The site on this DUF2188 domain-containing protein from Candidatus Peregrinibacteria posed a problem of mixed charge. A helix carried aspartates close to lysines and arginines, with small hydrophobic side chains among them and a tryptophan on a nearby strand. An antibody covering such a surface has to compensate for the water it strips from charges of both signs.

Target sequence: MWFKCTPQRFVSHRKHDDKWIVKLAGAQRAAAVTEKKVDAVDIGRDIARRNKEELVIKDMKGRIQQKDSYGHDPRNISG

Starting Fv: VH: DVQLQQSGAELVRPGASVKLSCKASGYTSTFPRMHWVKQTPVHGLEWIGAIRRHFGRTAYSQKFKGKATKTADKSSSTAYMELRSLTSEDSAVYYCTISSRFNGDGMYWGQGTLVTVSS VL: DIVMTQSPKSMSMSVGERVTLSCKASENIGSSLSWYQQKPEQSPKLLIYGASNRHTGVPDRFTGSGSATDFTLTLSSVQAEDLADYYCGQDYDYPMTFGAGTKLELK

A model of the two together, with the target as the first chain:
Amino acid sequence: MWFKCTPQRFVSHRKHDDKWIVKLAGAQRAAAVTEKKVDAVDIGRDIARRNKEELVIKDMKGRIQQKDSYGHDPRNISG
Amino acid sequence: DVQLQQSGAELVRPGASVKLSCKASGYTSTFPRMHWVKQTPVHGLEWIGAIRRHFGRTAYSQKFKGKATKTADKSSSTAYMELRSLTSEDSAVYYCTISSRFNGDGMYWGQGTLVTVSS
Amino acid sequence: DIVMTQSPKSMSMSVGERVTLSCKASENIGSSLSWYQQKPEQSPKLLIYGASNRHTGVPDRFTGSGSATDFTLTLSSVQAEDLADYYCGQDYDYPMTFGAGTKLELK
């Protein structure tokens, strides 16, 4: 078991109210809730870059569309 | 009123690079995003990417990743886009746009910059 | 990518006629749709944002409606200055995408 995984910041769709949420894996509270997916993606990327996390973007069906790593791997830092 | 002033027309050779500029002025609210859009008769309007001027962070269309590089000058209200390794497929009118509200409620368009790539 | 499908591709009208333009999104975009007018040799201009909100200075004869996937732009009485290309665009998800446009011509 390897515990050095980069923390994952999720952008996912919340079905009951048709909102997009930005949430760290395992957290109880979302960091942001937005009407438009583009807003959640922008907020999530800002947080993931600052906190050196992996940004995981899901579609409406919960499938992973994109992963961007901002962790301690220098080859994956972008921006 | 929002004004977007783009750099002048470019006539360039294949393989060259070109750097387009767009200066925003007159806006009265926070503008979270500036965008670049390509227009050709064949493909219509194609979104290239967005830049959030104050943060320098961008989103790119996968089609234009590697072709286009976007930057902003935080000391002025100017966004830049560089197009590299130009081919005839890059001949187009390039618009900068800006959303007038934080969540992208429609776009105001610059006057466009014509880029012509010819041998 | 969200595909925006506009119809008709073109239409010819007389001044004073009622016009309805269609824009359909391939997935639910809520009300995150805008309509743009582009006259020859000009840049696009914002007409409608948020599916139904007229931009400042847009005449009352322009009405946007719809939500989710089906959107319309209605001109209650076409004027000569309304002859242009009309585009819809979504700003719900990246990449932002546009319809292919509808050309409105004078008979």

All structures and binding outcomes here came from computational predictions, and none was measured. Numbering is sequential along each chain. Binder residues are labelled VH or VL, and unlabelled residues belong to the target.

At the start, VH arginines paired with Asp39, Asp42 and Asp46, while the third VL loop lay against Trp20 and the stretch from Lys36 to Asp42. Each mutant was made from, and compared with, the best design so far, called the template.

## Mutant 1

The first changes were VH aspartate 105 to glycine and VL tyrosine 92 to isoleucine. They were predicted to hurt binding badly. The aspartate had formed a salt bridge with Lys36, and the tyrosine had rested against Lys36 and Trp20, hydrogen-bonding to the latter. Losing either side chain could have mattered, but the mutant could not be placed reliably on the target.

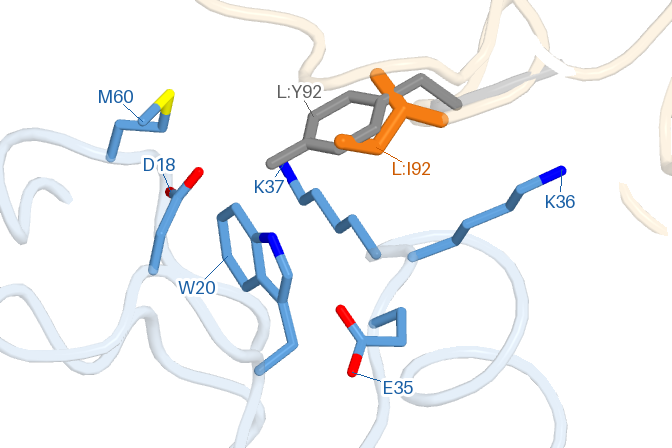
VL tyrosine 92 to isoleucine near Trp20 and Lys36, with the old side chain gray, the new one orange and target residues blue. These views use one predicted model apiece and draw its polar contacts as dashes; the text counts only contacts that most of the models share.

## Mutant 2

The outcome of VH arginine 33 to tyrosine with VH arginine 57 to aspartate was a predicted loss of binding. VH Arg33 had paired with Asp39 and Asp42, and VH Arg57 with Asp46. No dependable arrangement emerged, but removing positive charge and adding a carboxylate probably suited this acidic face poorly.

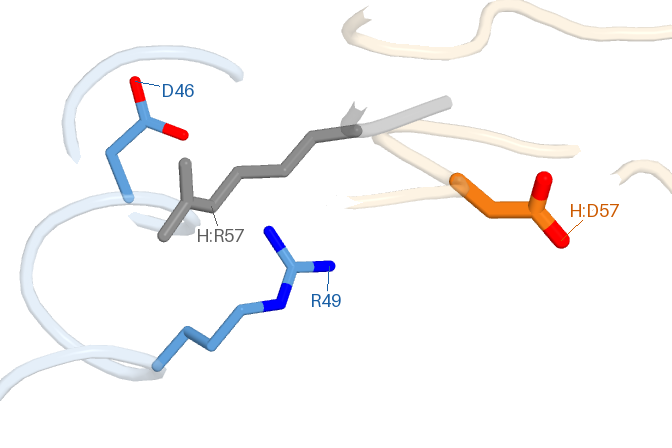
VH arginine 57 to aspartate, with Asp46 and Arg49.

## Mutant 3

When VH phenylalanine 102 to leucine and VL tyrosine 92 to tryptophan were modeled, the complex was destabilized. Neither residue at VH 102 held a steady contact. The tryptophan still lay against Trp20 and Lys36, but the hydrogen bonds to Trp20 and the Lys37 backbone were gone. Those losses may have outweighed a new salt bridge from VH Arg101 to Asp39.

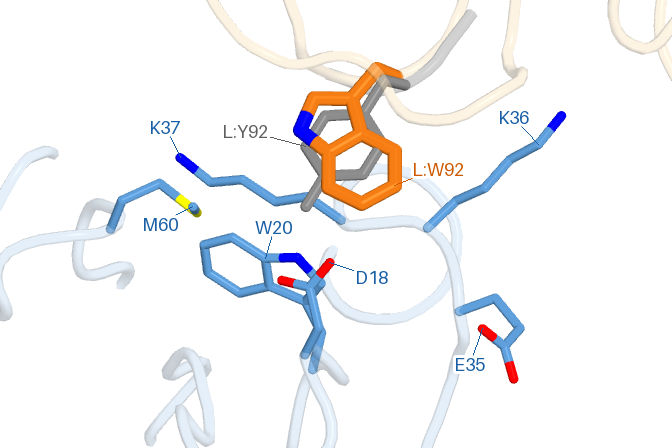
VL tyrosine 92 to tryptophan, with Trp20, Lys36 and Lys37.

## Mutant 4

VH glycine 104 to methionine with VH aspartate 105 to tryptophan seemed not to matter for predicted binding, and the template stayed. Neither new side chain settled on the target. The aspartate's salt bridge to Lys36 disappeared, as did some packing by VH Arg52 and VH Arg57. That bridge therefore looked dispensable, pointing tentatively to the VL change as the trouble in mutant 1.

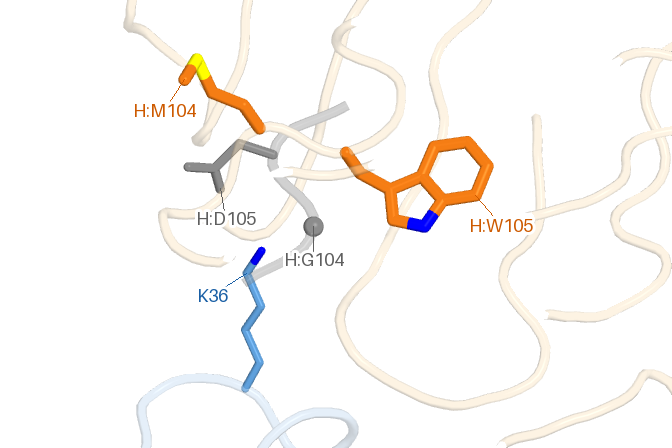
VH glycine 104 to methionine and VH aspartate 105 to tryptophan, with Lys36.

## Mutant 5

Had VH phenylalanine 102 to tyrosine, VL aspartate 91 to glutamate and VL tyrosine 94 to arginine been adopted, the target would have been held more weakly, by prediction. VL Asp91 had paired with Lys36, and VL Tyr94 had covered Val38 and Val41 while hydrogen-bonding to Asp42. VH Phe102 had lacked a steady partner. Arginine was plausibly a poor cover for valines, though the mutant's placement was too uncertain to tell.

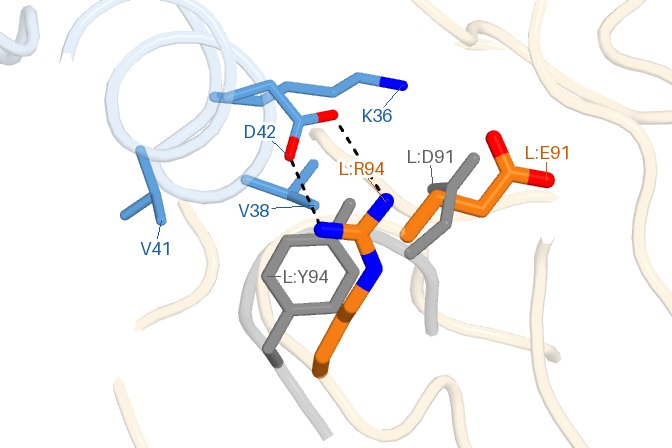
VL tyrosine 94 to arginine and VL aspartate 91 to glutamate, with Lys36, Val38, Val41 and Asp42.

## Mutant 6

VH arginine 33 to alanine with VH arginine 57 to methionine likely made a much looser binder, according to the model. Neither replacement could keep the salt bridges to Asp39, Asp42 and Asp46, and no trustworthy complex was obtained. Since no negative charge was added this time, losing the arginine pair appeared costly in itself.

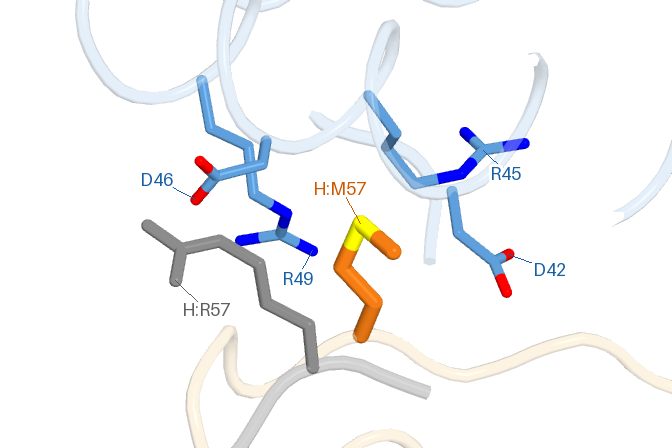
VH arginine 57 to methionine, with Asp42, Arg45, Asp46 and Arg49.

## Mutant 7

Next came VH phenylalanine 102 to methionine. It helped predicted binding, and this mutant became the template. Neither side chain touched the target consistently, so direct contacts did not explain the gain. Elsewhere, VH Arg57 lost contact with Arg49, which may have eased repulsion between their positive charges.

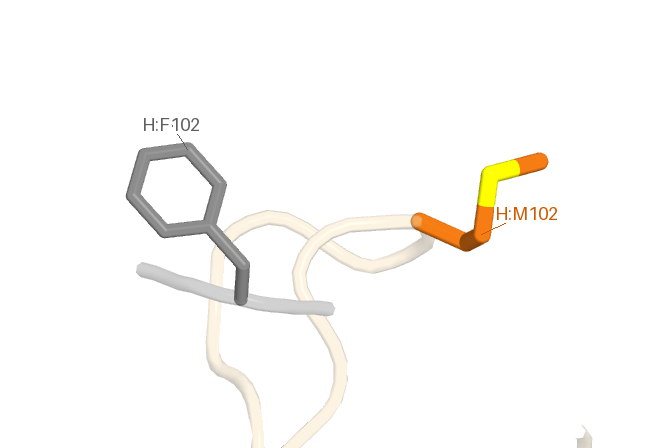
VH phenylalanine 102 to methionine, with the old binder laid onto the new pose and no target residue close enough to draw.

## Mutant 8

The result of VH methionine 102 to glycine with VH glycine 104 to arginine was a computed gain in binding, and both were carried forward. The new glycine grazed Lys36 and Asp39, where methionine had made no lasting contact. The arginine found no partner, and that position's backbone hydrogen bond to Lys36 was lost. These contacts hardly explained the gain, although relocating a flexible glycine may have let the loop settle differently.

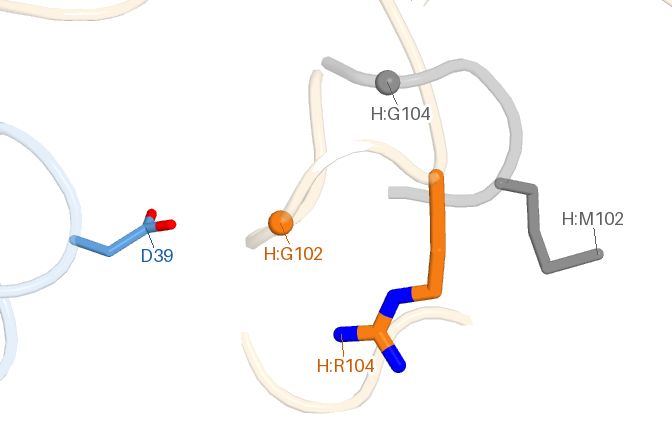
VH methionine 102 to glycine and VH glycine 104 to arginine, with Asp39.

## Mutant 9

When VH phenylalanine 55 to tyrosine, VL asparagine 28 to threonine and VL aspartate 93 to methionine were modeled, the complex was strongly destabilized. The tyrosine kept the contacts with Asp46 and Arg49, and the threonine met Met60 where asparagine had brushed Asp18. The methionine still lay along Lys37 but could not form the aspartate's salt bridge. That was the clearest loss, though its effect was not isolated.

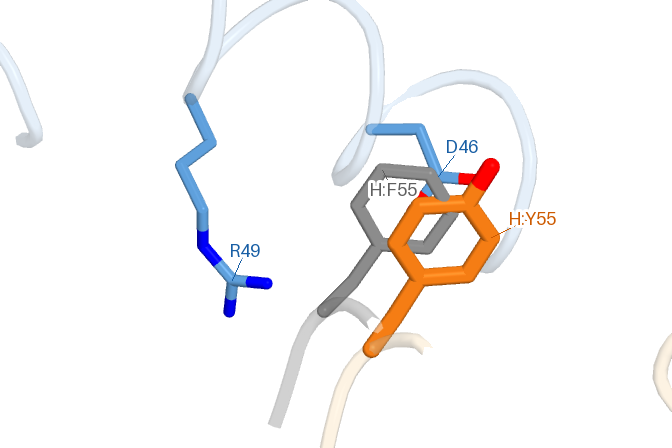
VH phenylalanine 55 to tyrosine, with Asp46 and Arg49.

## Mutant 10

VH phenylalanine 55 to tyrosine with VL tyrosine 92 to lysine seemed to hurt predicted binding severely. The lysine kept the backbone bonds to Lys37 and Val38 and paired with Asp18, but gave up the Trp20 hydrogen bond and the packing against Lys36. VH Tyr55 stayed on Asp46 and leaned against Arg49 without the earlier backbone bond. Losing VL Tyr92 was a plausible cause, but the VH change, shared with mutant 9, also remained suspect.

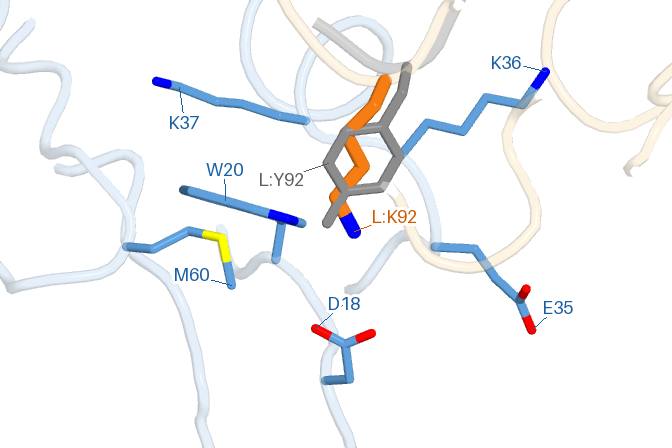
VL tyrosine 92 to lysine, with Asp18, Trp20, Lys36 and Lys37.

## Mutant 11

With VH arginine 52 to asparagine, VH arginine 101 to phenylalanine and VL glycine 30 to arginine, the target was expected to be held more tightly. All three entered the template. VH 52 lost its salt bridge to Asp46, but the other positions, previously idle, found partners. VH Phe101 lay across Asp39, Asp42 and Ile43, and VL Arg30 paired with Asp18. VL Met96 also reached Val38. Added hydrophobic burial and the new ion pair probably outweighed both the lost bridge and the approach of VH Arg33 to the like-charged Lys36.

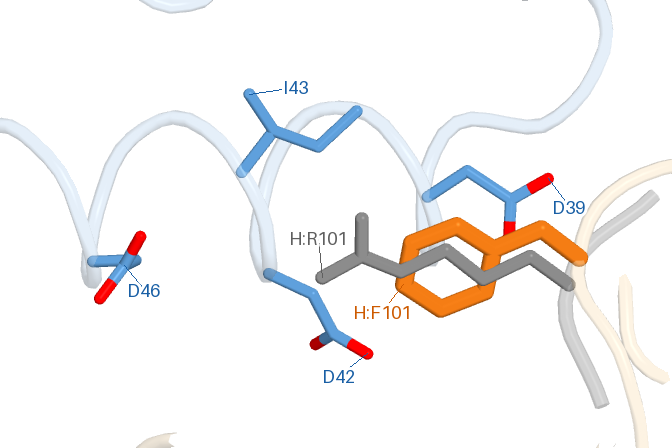
VH arginine 101 to phenylalanine, with Asp39, Asp42, Ile43 and Asp46.

## Mutant 12

VH arginine 57 to threonine with VH arginine 104 to serine made a tighter binder in the prediction, and both were kept. By then VH Arg57 only skimmed Arg45, whereas threonine sat against Arg45 and Asp46. The serine lightly touched Lys36, where arginine had had no steady contact. Hydrogen bonds formed from VH Asn52 to Asp42 and from the VH Asn103 backbone to Lys36, while some other contacts with those target residues lapsed. Small neutral side chains may have fitted better beside the target's positive charges.

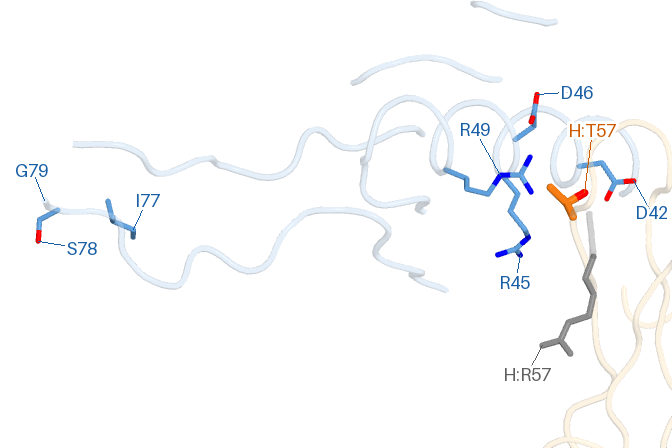
VH arginine 57 to threonine, with Asp42, Arg45, Asp46 and Arg49.

## Mutant 13

This mutant combined VH threonine 28 to isoleucine, VH proline 32 to asparagine and VL histidine 55 to tyrosine. It left predicted binding about the same and was not kept. None of these positions engaged the target steadily before or after, and new packing of VH Arg33 against Val38 brought no evident benefit.

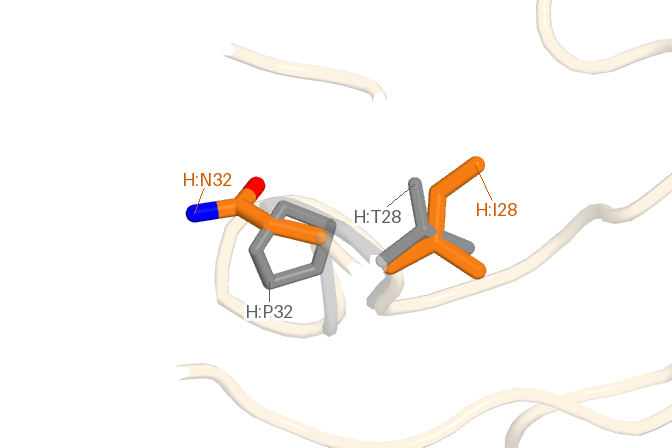
VH threonine 28 to isoleucine and VH proline 32 to asparagine, with no target residue close enough to draw.

## Mutant 14

The outcome of VL methionine 96 to phenylalanine was no real change in computed binding, so methionine stayed. Both side chains rested on Val38, suggesting that either hydrophobic residue could cover the valine and that a ring added little.

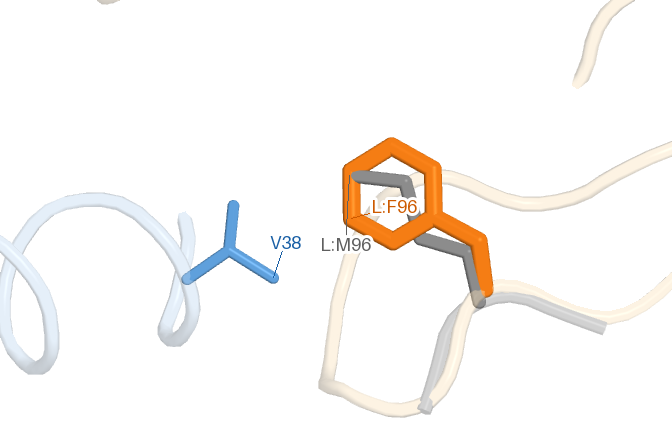
VL methionine 96 to phenylalanine, with Val38.

## Mutant 15

Modeling VH phenylalanine 55 to leucine with VL serine 32 to aspartate gave a less stable complex. Leucine retained the contacts with Asp42, Ile43, Asp46 and Arg49. The aspartate pressed against Lys36, which serine had only grazed, and VL Arg30 gained a salt bridge to Glu35. The contacts did not account for the loss; a poorer fit by leucine or the cost of dehydrating a carboxylate was possible.

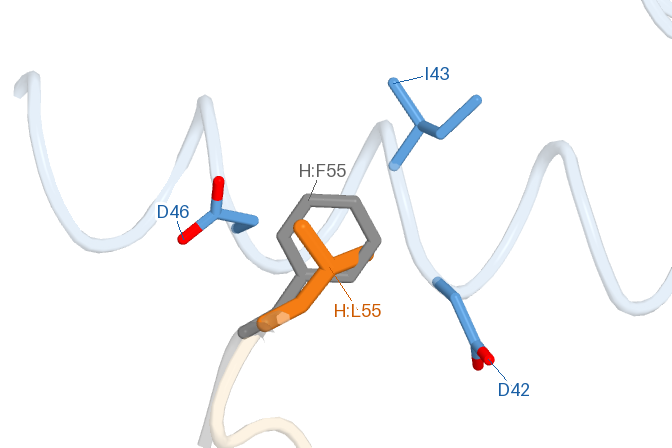
VH phenylalanine 55 to leucine, with Asp42, Ile43 and Asp46.

## Mutant 16

VH methionine 34 to isoleucine appeared to make little difference to predicted binding and was not carried forward. Neither residue made lasting contact with the target, consistent with a position that usually points into the antibody's own core.

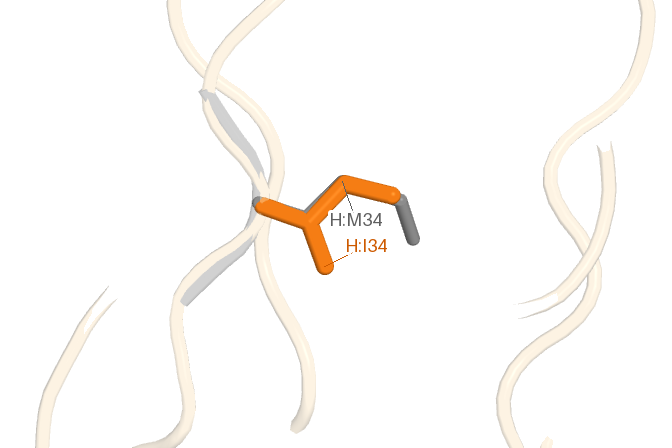
VH methionine 34 to isoleucine, with no target residue near enough to show.

## Mutant 17

Had VH glycine 102 to tyrosine and VL tyrosine 94 to tryptophan been adopted, the modeled hold on the target would have been weaker. VH Tyr102 kept the backbone bond to Asp39 and added packing against Thr34 and Ile43. The tryptophan still covered Val38 and Val41 and bonded to the Val38 backbone, but lost the packing and hydrogen bond with Asp42. VL Met96 also left Val38. The larger ring may have fitted poorly, or the VH loop may have needed its glycine.

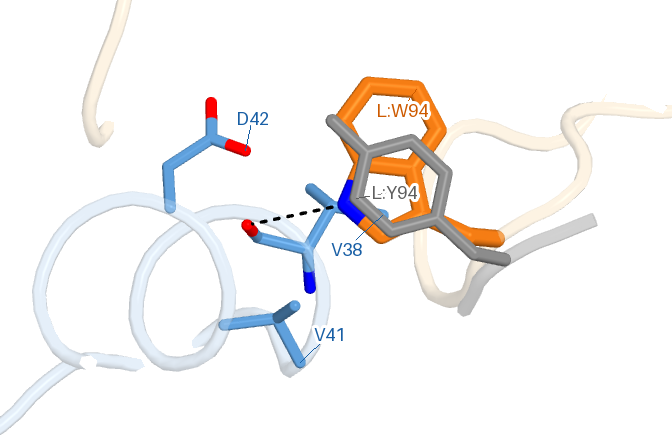
VL tyrosine 94 to tryptophan, with Val38, Val41 and Asp42.

## The resulting design

Mutant 12 was the best overall, with a confidently modeled interface and far better predicted binding than the start. It carried VH Asn52, VH Thr57, VH Phe101, VH Gly102, VH Ser104 and VL Arg30.

Final Fv: VH: DVQLQQSGAELVRPGASVKLSCKASGYTSTFPRMHWVKQTPVHGLEWIGAINRHFGTTAYSQKFKGKATKTADKSSSTAYMELRSLTSEDSAVYYCTISSFGNSDGMYWGQGTLVTVSS VL: DIVMTQSPKSMSMSVGERVTLSCKASENIRSSLSWYQQKPEQSPKLLIYGASNRHTGVPDRFTGSGSATDFTLTLSSVQAEDLADYYCGQDYDYPMTFGAGTKLELK

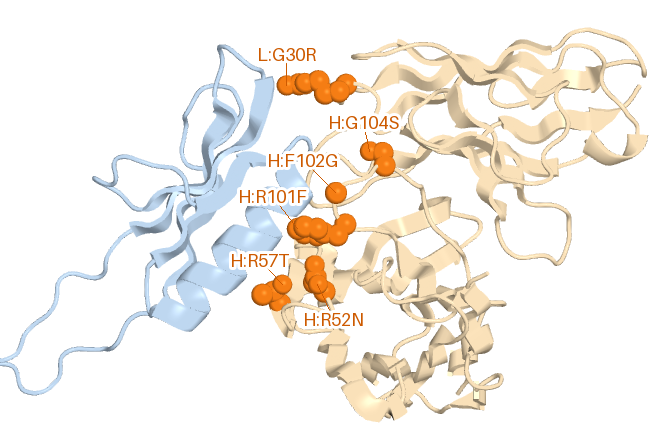
The whole final complex, with the target pale blue, the binder pale orange and side chains that differ from the start as orange spheres.

The predictions favored keeping the center of the third VL loop: aspartates at VL 91 and VL 93 for Lys36 and Lys37, and tyrosines at VL 92 and VL 94 that combined packing with hydrogen bonds to Trp20 and Asp42. Either methionine or phenylalanine served at VL 96.

Along the helix, they favored arginine at VH 33 for Asp39 and Asp42, phenylalanines at VH 55 and VH 101 around Ile43, and small neutral residues at VH 52, VH 57, VH 102 and VH 104. Arginine at VL 30 extended the interface to Asp18. Most of these preferences were inferred from combined changes.

The changes to avoid were those that accompanied weaker predicted binding: replacing VL Tyr92 or VL Tyr94, even with tryptophan, altering VL Asp91 or VL Asp93, and substituting VH Arg33 or VH Phe55. Overall, the models favored charges with a definite opposite partner, and aromatic rings over the hydrophobic patches between them.